Editing a minibinder against a cyanobacterial NYN domain protein

The target is an NYN domain-containing protein from Cyanobacteriota, and the sequence here may be just one domain of it. The binding site lies mostly near its C-terminus, across a strand and the neighboring helices. The binder is a 77-residue minibinder.

Target sequence: MNNRVSLYWDFENVRVPDQAECLIDFAQSRGYVVTNKVYSHWSRETSKSKYVLDRCGFERIHVWEKGRNSADRKLKSDCLAELYSSWSSDIIIIVSGDGGFASLVRKLQRRRKQVIVFGPPGGTSSKLIYLADDFYFAEDLCWLVG

Starting binder: MKLTEEEIKELREAFKNGLLDLSSIIRYEKILGVNVYRAVYTNDKGNPFFVFFMYKPKTDELRVYAVPIPDKILLKQ

The two are predicted to dock like this:
């Protein structure tokens, strides 16, 4: 299957740097990865987390504004810009449990994208779980691919 | 709101002992040798949950998770 895969990771919501390699492995199992962006205010994150993400080939996207709302906004903007492009991926992986992504998921699905969501067990919106084409718990990533 | 540890244990044992009719449970997706099943379970108080069974046949490993379902989602279905 020659699907293209785009991966958007809300790192502040799902801070699992130890799962980063397994997340790439999962994405590669679904197709060719054209986007692998991870969002945070990186001066607030540990050097170890940044090192691991860089080594795994993630593109770190710096969010200048305070709080989680600004990271969500930038991620959504980037994802929509791709969606409306001529090269948009077939499979969109969103790593966040934030229910505020529900409207983005619906927009992607209206454009016939498969949306896979990874979220934290106690912090993932049931609305997001219901809407996603596939949902998995982020803490299970390495177990899933191993 | 969540299922009790006893309820999760019962669901785990039911799965392991072949007491669940897997043909009636929505099979969610196979990922790299993992079978994922999603069921709706209603607890004694009438509260509905998504229950995920994530099973690796090769190693016989099972993970069980439950997430509450708001009533409004069920009424839409």
């Amino acid at each position: 299957m020659n699907n293209r895969v785009s991966l958007y990771w809300d790192f502040e919501n799902v801070r699992v740097p130890d799962q980063a390699e397994c997340l790439i492995d999962f994405a590669q199992s679904r197709g060719y990865v054209v986007t692998n962006k991870v969002y945070s205010h990186w001066s607030r994150e540990t050097s170890k987390s940044k090192y691991v993400l860089d080594r795994c080939g993630f593109e770190r996207i710096h969010v200048w504004e305070k709080g989680r709302n600004s990271a969500d906004r930038k991620l959504k903007s980037d994802c929509l810009a791709e969606l409306y492009s001529s090269w948009s991926s077939d499979i969109i992986i969103i790593v966040s449990g934030d229910g505020g992504f529900a409207s983005l998921v619906r927009k992607l699905q209206r454009r016939r994208k498969q949306v896979i969501v990874f979220g934290p067990p106690g912090g993932t919106s049931s609305k997001l779980i219901y809407l996603a084409d596939d949902f998995y718990f982020a803490e299970d990533l390495c177990w899933l691919v191993g | 709101m969540k299922l009790t540890e006893e309820e999760i244990k019962e669901l785990r044992e039911a799965f392991k002992n072949g007491l669940l009719d897997l043909s009636s449970i929505i099979r969610y997706e196979k990922i790299l040798g993992v079978n994922v099943y999603r069921a709706v379970y209603t607890n004694d108080k009438g509260n509905p949950f998504f229950v995920f069974f994530m099973y690796k046949p090769k190693t016989d490993e099972l993970r069980v998770y439950a997430v509450p379902i708001p009533d409004k989602i069920l009424l839409k279905q």

On the target, one helix presents S126, I129 and Y130, the strand presents D134, F135, Y136 and F137, and the next helix carries acidic E139 and D140 beside hydrophobic W143, L144 and V145. Every structure and outcome here is computed, and none comes from a measurement. Each trial edits the working design, the highest-ranked binder so far, and only a variant that ranks higher replaces it.

Trial 1. How does the starting binder fare with E29→S in strand 1 and Y65→K in strand 4?

Prediction: It ranks higher, and both edits enter the working design. Binder Y65 lies against target F137 and hydrogen-bonds to D140, whereas lysine keeps the F137 contact and forms salt bridges with E139 and D140. Binder S29 gives up a hydrogen bond to target Y136 but removes a negative charge near D134. Both edits plausibly suit this acidic surface, so neither earns sole credit.

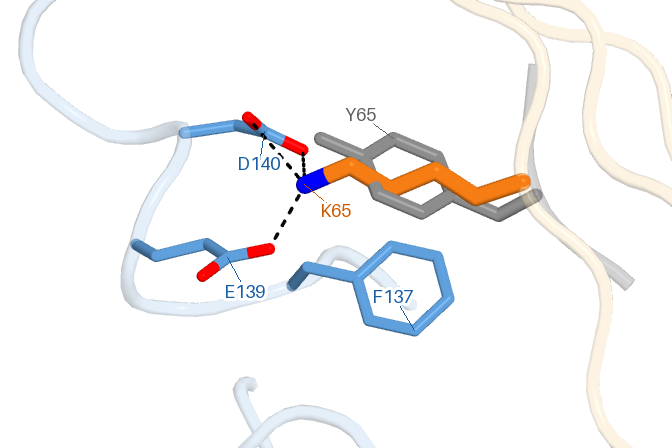
Y65→K beside target F137, E139 and D140, with the old side chain gray, the new one orange and target residues blue. The close-ups each come from a single predicted structure, whose polar contacts are dashed; the discussion ignores those that don't recur across predictions.

Trial 2. What follows from L32→Q in a loop, V34→I in strand 2 and R63→F in strand 4?

Prediction: The variant ranks far lower, and its pose shifts. Binder Q32 loses leucine's contact with target F26, while I34 meets target W143 and L144 as valine does. Binder F63 still rests on target W143 but cannot replace arginine's salt bridge to D140, one likely cost.

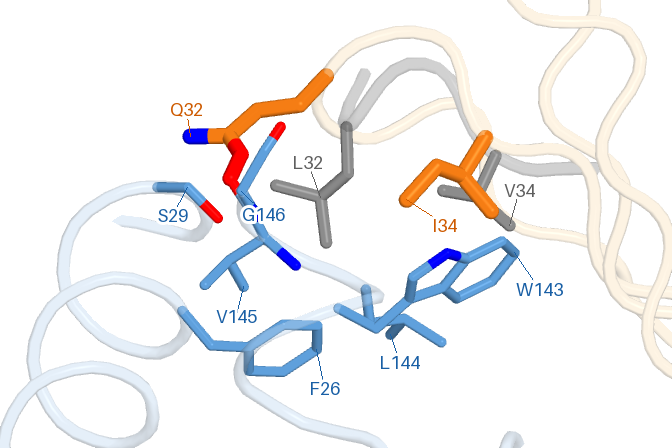
V34→I and L32→Q with target F26, W143, L144 and V145.

Trial 3. Where do Y28→F and S29→E in strand 1, together with K65→E, place the design?

Prediction: It ranks lower than the working design. Binder E65 stays against target F137 but exchanges lysine's salt bridges for a like charge near D140. Binder E29 pairs with target R30 and hydrogen-bonds to Y136, yet sits near acidic D134, with which binder position 28 loses its faint contact. Charge repulsion may outweigh the gains.

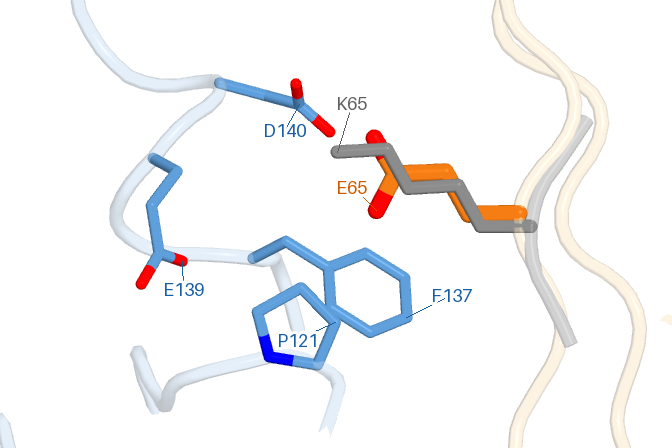
K65→E near target F137, E139 and D140.

Trial 4. What happens with L32→G in the loop and Y55→L in strand 3?

Prediction: This pair ranks lower. Binder G32 loses target F26 and only grazes L144 and V145, while binder I31 gains target V145 and binder M54 gains target L144. Binder position 55 has no stable target contact before or after, so the contacts leave the drop unexplained.

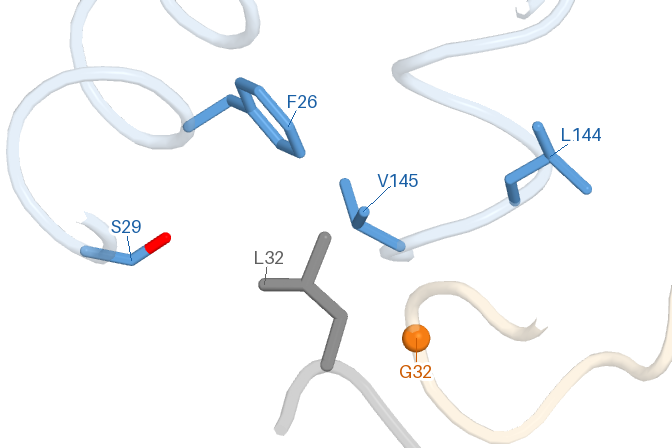
L32→G amid target F26, S29, L144 and V145.

Trial 5. How do F50→T and K56→Q, both in strand 3, affect the ranking?

Prediction: The design ranks far lower. The ring of binder F50 covers target S126, I129 and Y130, and the small threonine holds none of them. Binder Q56 still touches target W143 but loses lysine's hydrogen bond to its backbone. Either loss could matter, and a new contact between binder I73 and target Y130 apparently fails to compensate.

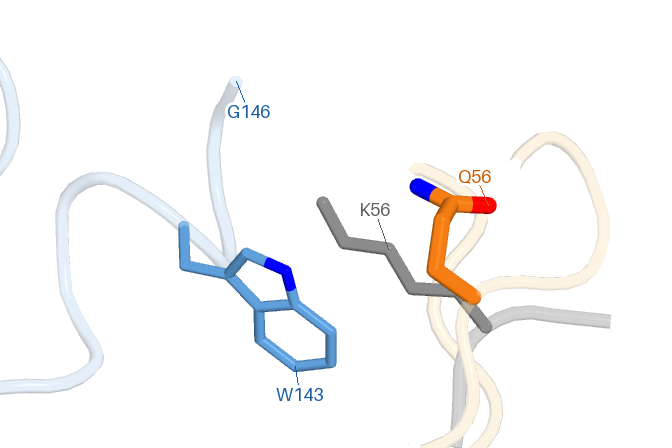
K56→Q next to target W143 and G146.

Trial 6. What comes of Y28→D, R38→I in strand 2, and R63→G?

Prediction: The result ranks lower. Glycine strips binder position 63 of its salt bridge to target D140 and its packing against W143, and binder E61 loses its hydrogen bond to that tryptophan. Binder I38 drops a hydrogen bond to the backbone of target I129, and binder D28 makes no lasting contact. These losses seem to exceed what binder R27 gains by bonding to the target backbone at I129 and Y130.

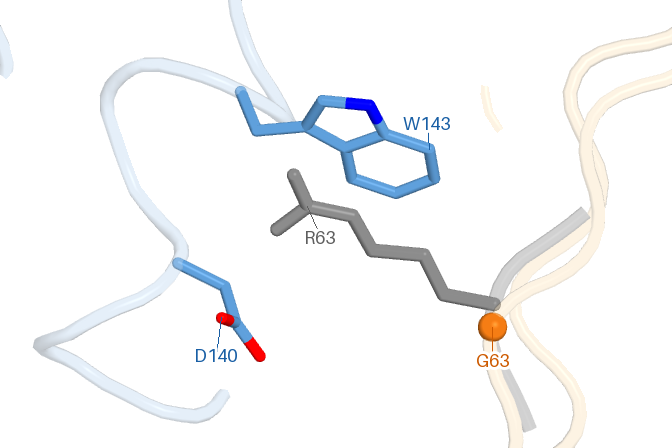
R63→G with target D140 and W143.

Trial 7. How does Y28→W fare alongside the loop edit I69→S?

Prediction: Together they rank lower. Binder W28 lies against target D134 and Y136, where tyrosine only brushes D134. Binder position 69 skims target S126 either way, and binder P70 now packs there. The contacts do not explain the result, which shows that added contact need not improve a design.

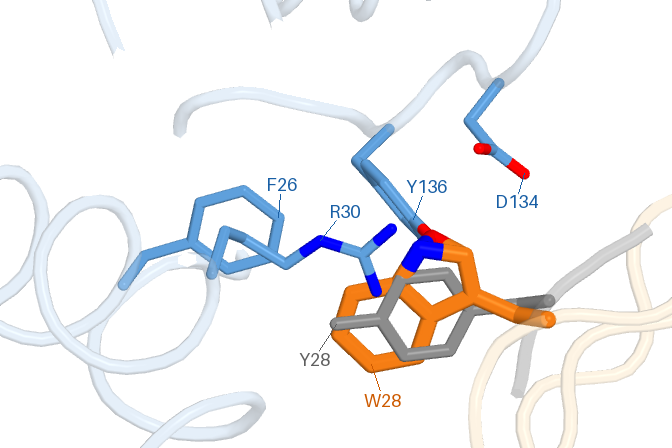
Y28→W among target F26, R30, D134 and Y136.

Trial 8. What is the effect of K56→Y with E61→D and R63→E in strand 4?

Prediction: The variant ranks lower and adopts a different pose. The original binder residues all engage target W143, and R63 also pairs with target D140. Afterward, binder D61 and E63 have no stable partners, and Y56 hydrogen-bonds to target S126, elsewhere in the site. The original cluster probably helps position the binder.

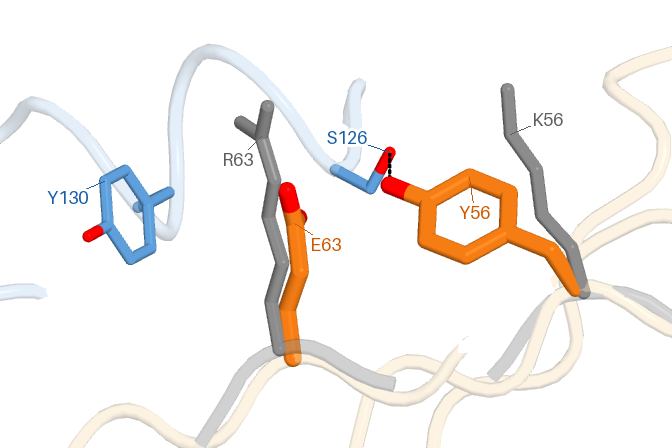
K56→Y and R63→E with target S126 and Y130, the old binder overlaid on the new pose.

Trial 9. What if R38→Y and V67→Y put tyrosines in strands 2 and 4?

Prediction: The design ranks far lower, and no reliable pose emerges. In the working design, binder R38 bonds to the backbone of target I129, and binder V67 fits against target I129 and F137. A tyrosine may be too bulky for valine's place, but its contacts cannot be read with confidence.

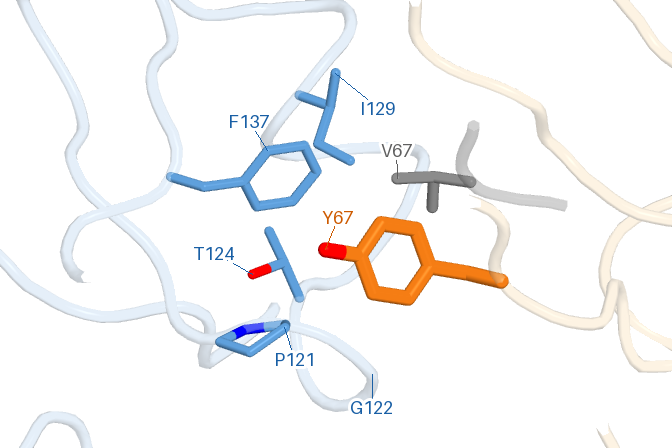
V67→Y near target P121, T124, I129 and F137.

Trial 10. How does the binder respond to K56→E and K65→Y?

Prediction: It ranks far lower, with its placement on the target uncertain. The edits remove the lysines that bond to the backbone of target W143 and pair with target E139 and D140. The starting binder docks with Y65, so the charge reversal at 56, or the combined shift toward negative charge, may be the larger problem.

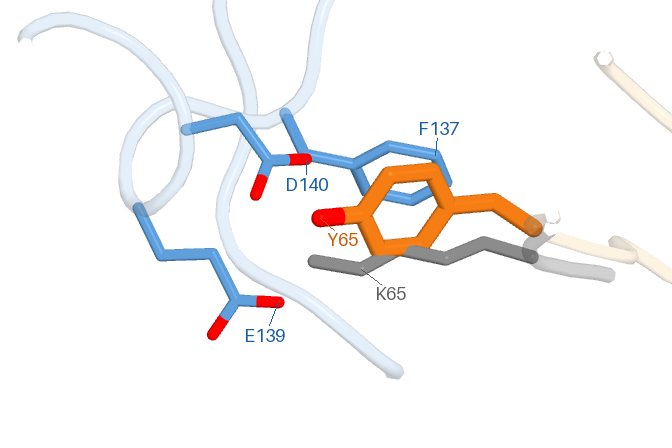
K65→Y with target F137, E139 and D140, the variant overlaid on the earlier design's pose.

Trial 11. Where does K65→E land when paired with L74→N in helix 2?

Prediction: The pair ranks far lower. As in trial 3, binder E65 keeps target F137 but loses its salt bridges and probably repels D140. Binder position 74 has no lasting target contact in either form, although a polar residue there might disturb the binder's own packing.

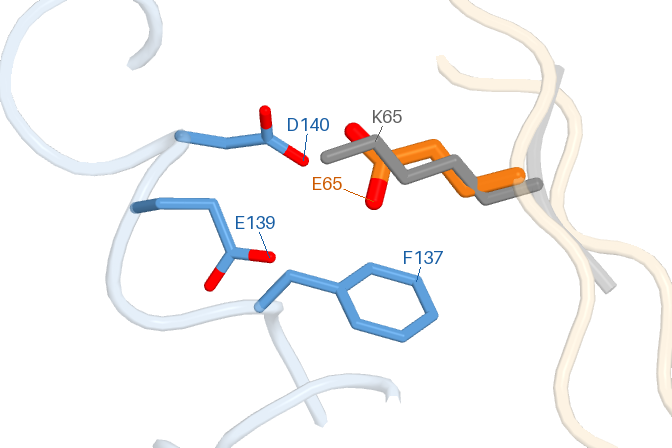
K65→E beside target F137, E139 and D140.

Trial 12. What do F52→H and M54→Y do in the middle of strand 3?

Prediction: With them the design ranks lower. Binder F52 sits against target I129, F135 and F137, whereas the more polar histidine only skims I129 and F135. Binder Y54 keeps target W143, adds Y136 and bonds to the F135 backbone, but leaves F137. Reduced cover of this hydrophobic center is a plausible cause, despite some new contacts elsewhere.

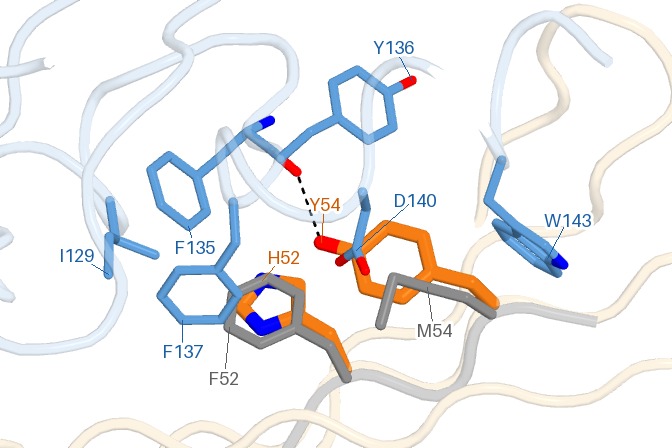
M54→Y and F52→H facing target I129, F135, Y136, F137 and W143.

Trial 13. How does the combination of L32→I, F50→Y and K56→S compare?

Prediction: It ranks lower. Binder position 32 trades target F26 for V145, and binder Y50 retains target I129 but loses S126 and Y130. Binder S56 touches target W143 without the backbone hydrogen bond. Positions 50 and 56 change together, as in trial 5, so their effects cannot be separated.

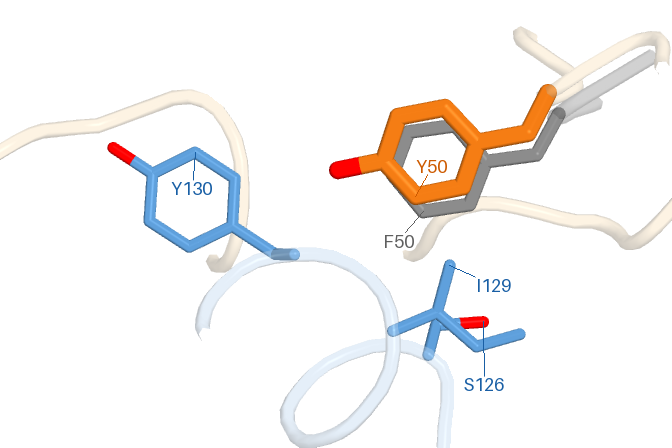
F50→Y by target S126, I129 and Y130.

Trial 14. What results from L32→G with L74→I?

Prediction: This variant ranks far higher and becomes the working design. Binder G32 again gives up target F26, while binder I31 and M54 gain target V145 and L144, respectively. Binder I74, like leucine, makes no stable contact, but its neighbor I73 now meets target S126. Trial 4 shares the glycine yet ranks lower, so the accompanying edit evidently matters, in a way the contacts hardly explain.

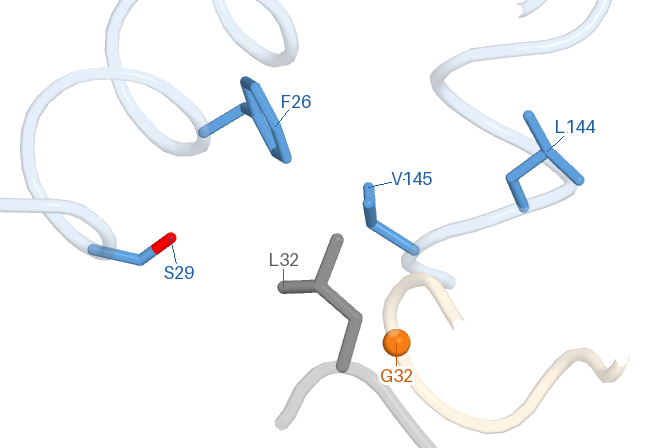
L32→G with target F26, S29, L144 and V145.

Trial 15. How do V34→F and the loop edit P70→K fare?

Prediction: They rank lower than the new working design. Binder F34 keeps target L144 and exchanges W143 for Y136 and V145, while binder I31 loses target L144 and V145. Binder K70 makes a backbone hydrogen bond to target S126, which proline only brushes. The large ring may be crowding out binder I31.

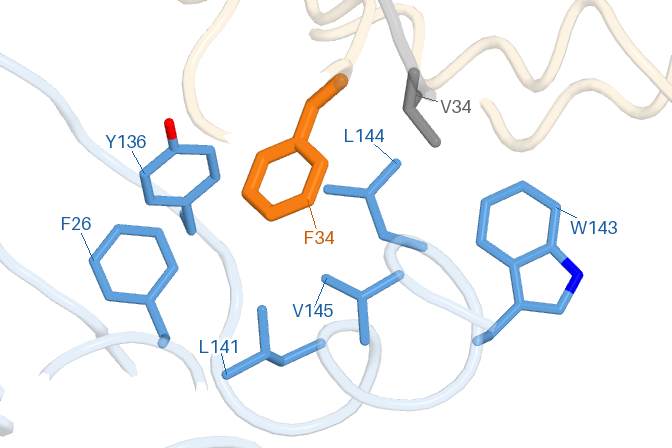
V34→F among target Y136, W143, L144 and V145.

Trial 16. What about R27→K in strand 1, with V34→A and P70→N?

Prediction: The design ranks higher, and all three edits are kept. Binder K27 preserves the hydrogen bond to the backbone of target D133, without arginine's packing. Binder A34 loses target W143 but holds L144, and binder N70 forms a backbone hydrogen bond to target S126. Among other shifts, binder K56 gains a bond to the backbone of target G146. Trial 15 also has the S126 bond, so a smaller residue at 34 may help, though no edit is isolated.

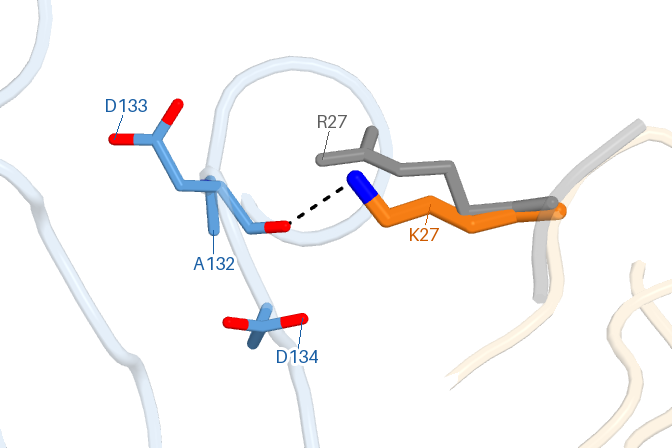
R27→K alongside target A132, D133 and D134.

The best design overall comes from trial 16. It carries R27→K, E29→S, L32→G, V34→A, Y65→K, P70→N and L74→I, ranks far higher than the start, and has a confidently predicted interface.

Final binder: MKLTEEEIKELREAFKNGLLDLSSIIKYSKIGGANVYRAVYTNDKGNPFFVFFMYKPKTDELRVKAVPINDKIILKQ

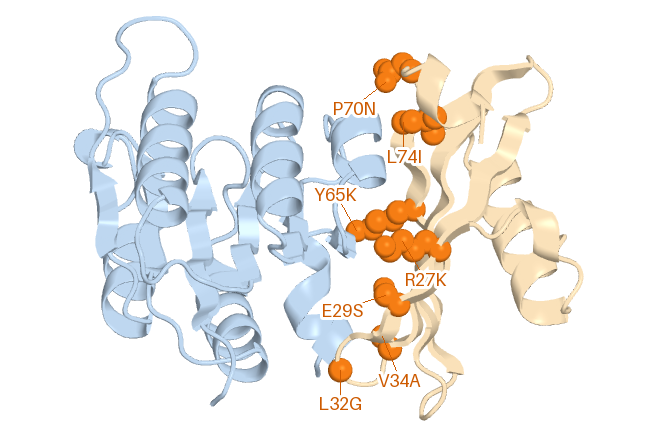
The final complex, with the target pale blue, the binder pale orange and side chains that differ from the start as orange spheres.

The predictions favor a hydrophobic sheet face, with binder F50, F52, M54 and V67 covering the target patch around I129, F135 and F137. Beside it, they favor binder I31 against target F26, Y136, L144 and V145, with small residues at binder positions 32 and 34. Around the rim they favor long, positive side chains: binder R63 and K65 for the target's acidic E139 and D140 patch, and binder K27, R38 and K56 for the target backbone. Binder N70 and I74 add a backbone hydrogen bond and nonpolar packing at target S126.

Because the edits come in groups, each preference is an inference. The predictions argue against acids at binder positions 56, 63 and 65, more polar replacements for F50 and F52, and bulky rings at 34 and 67.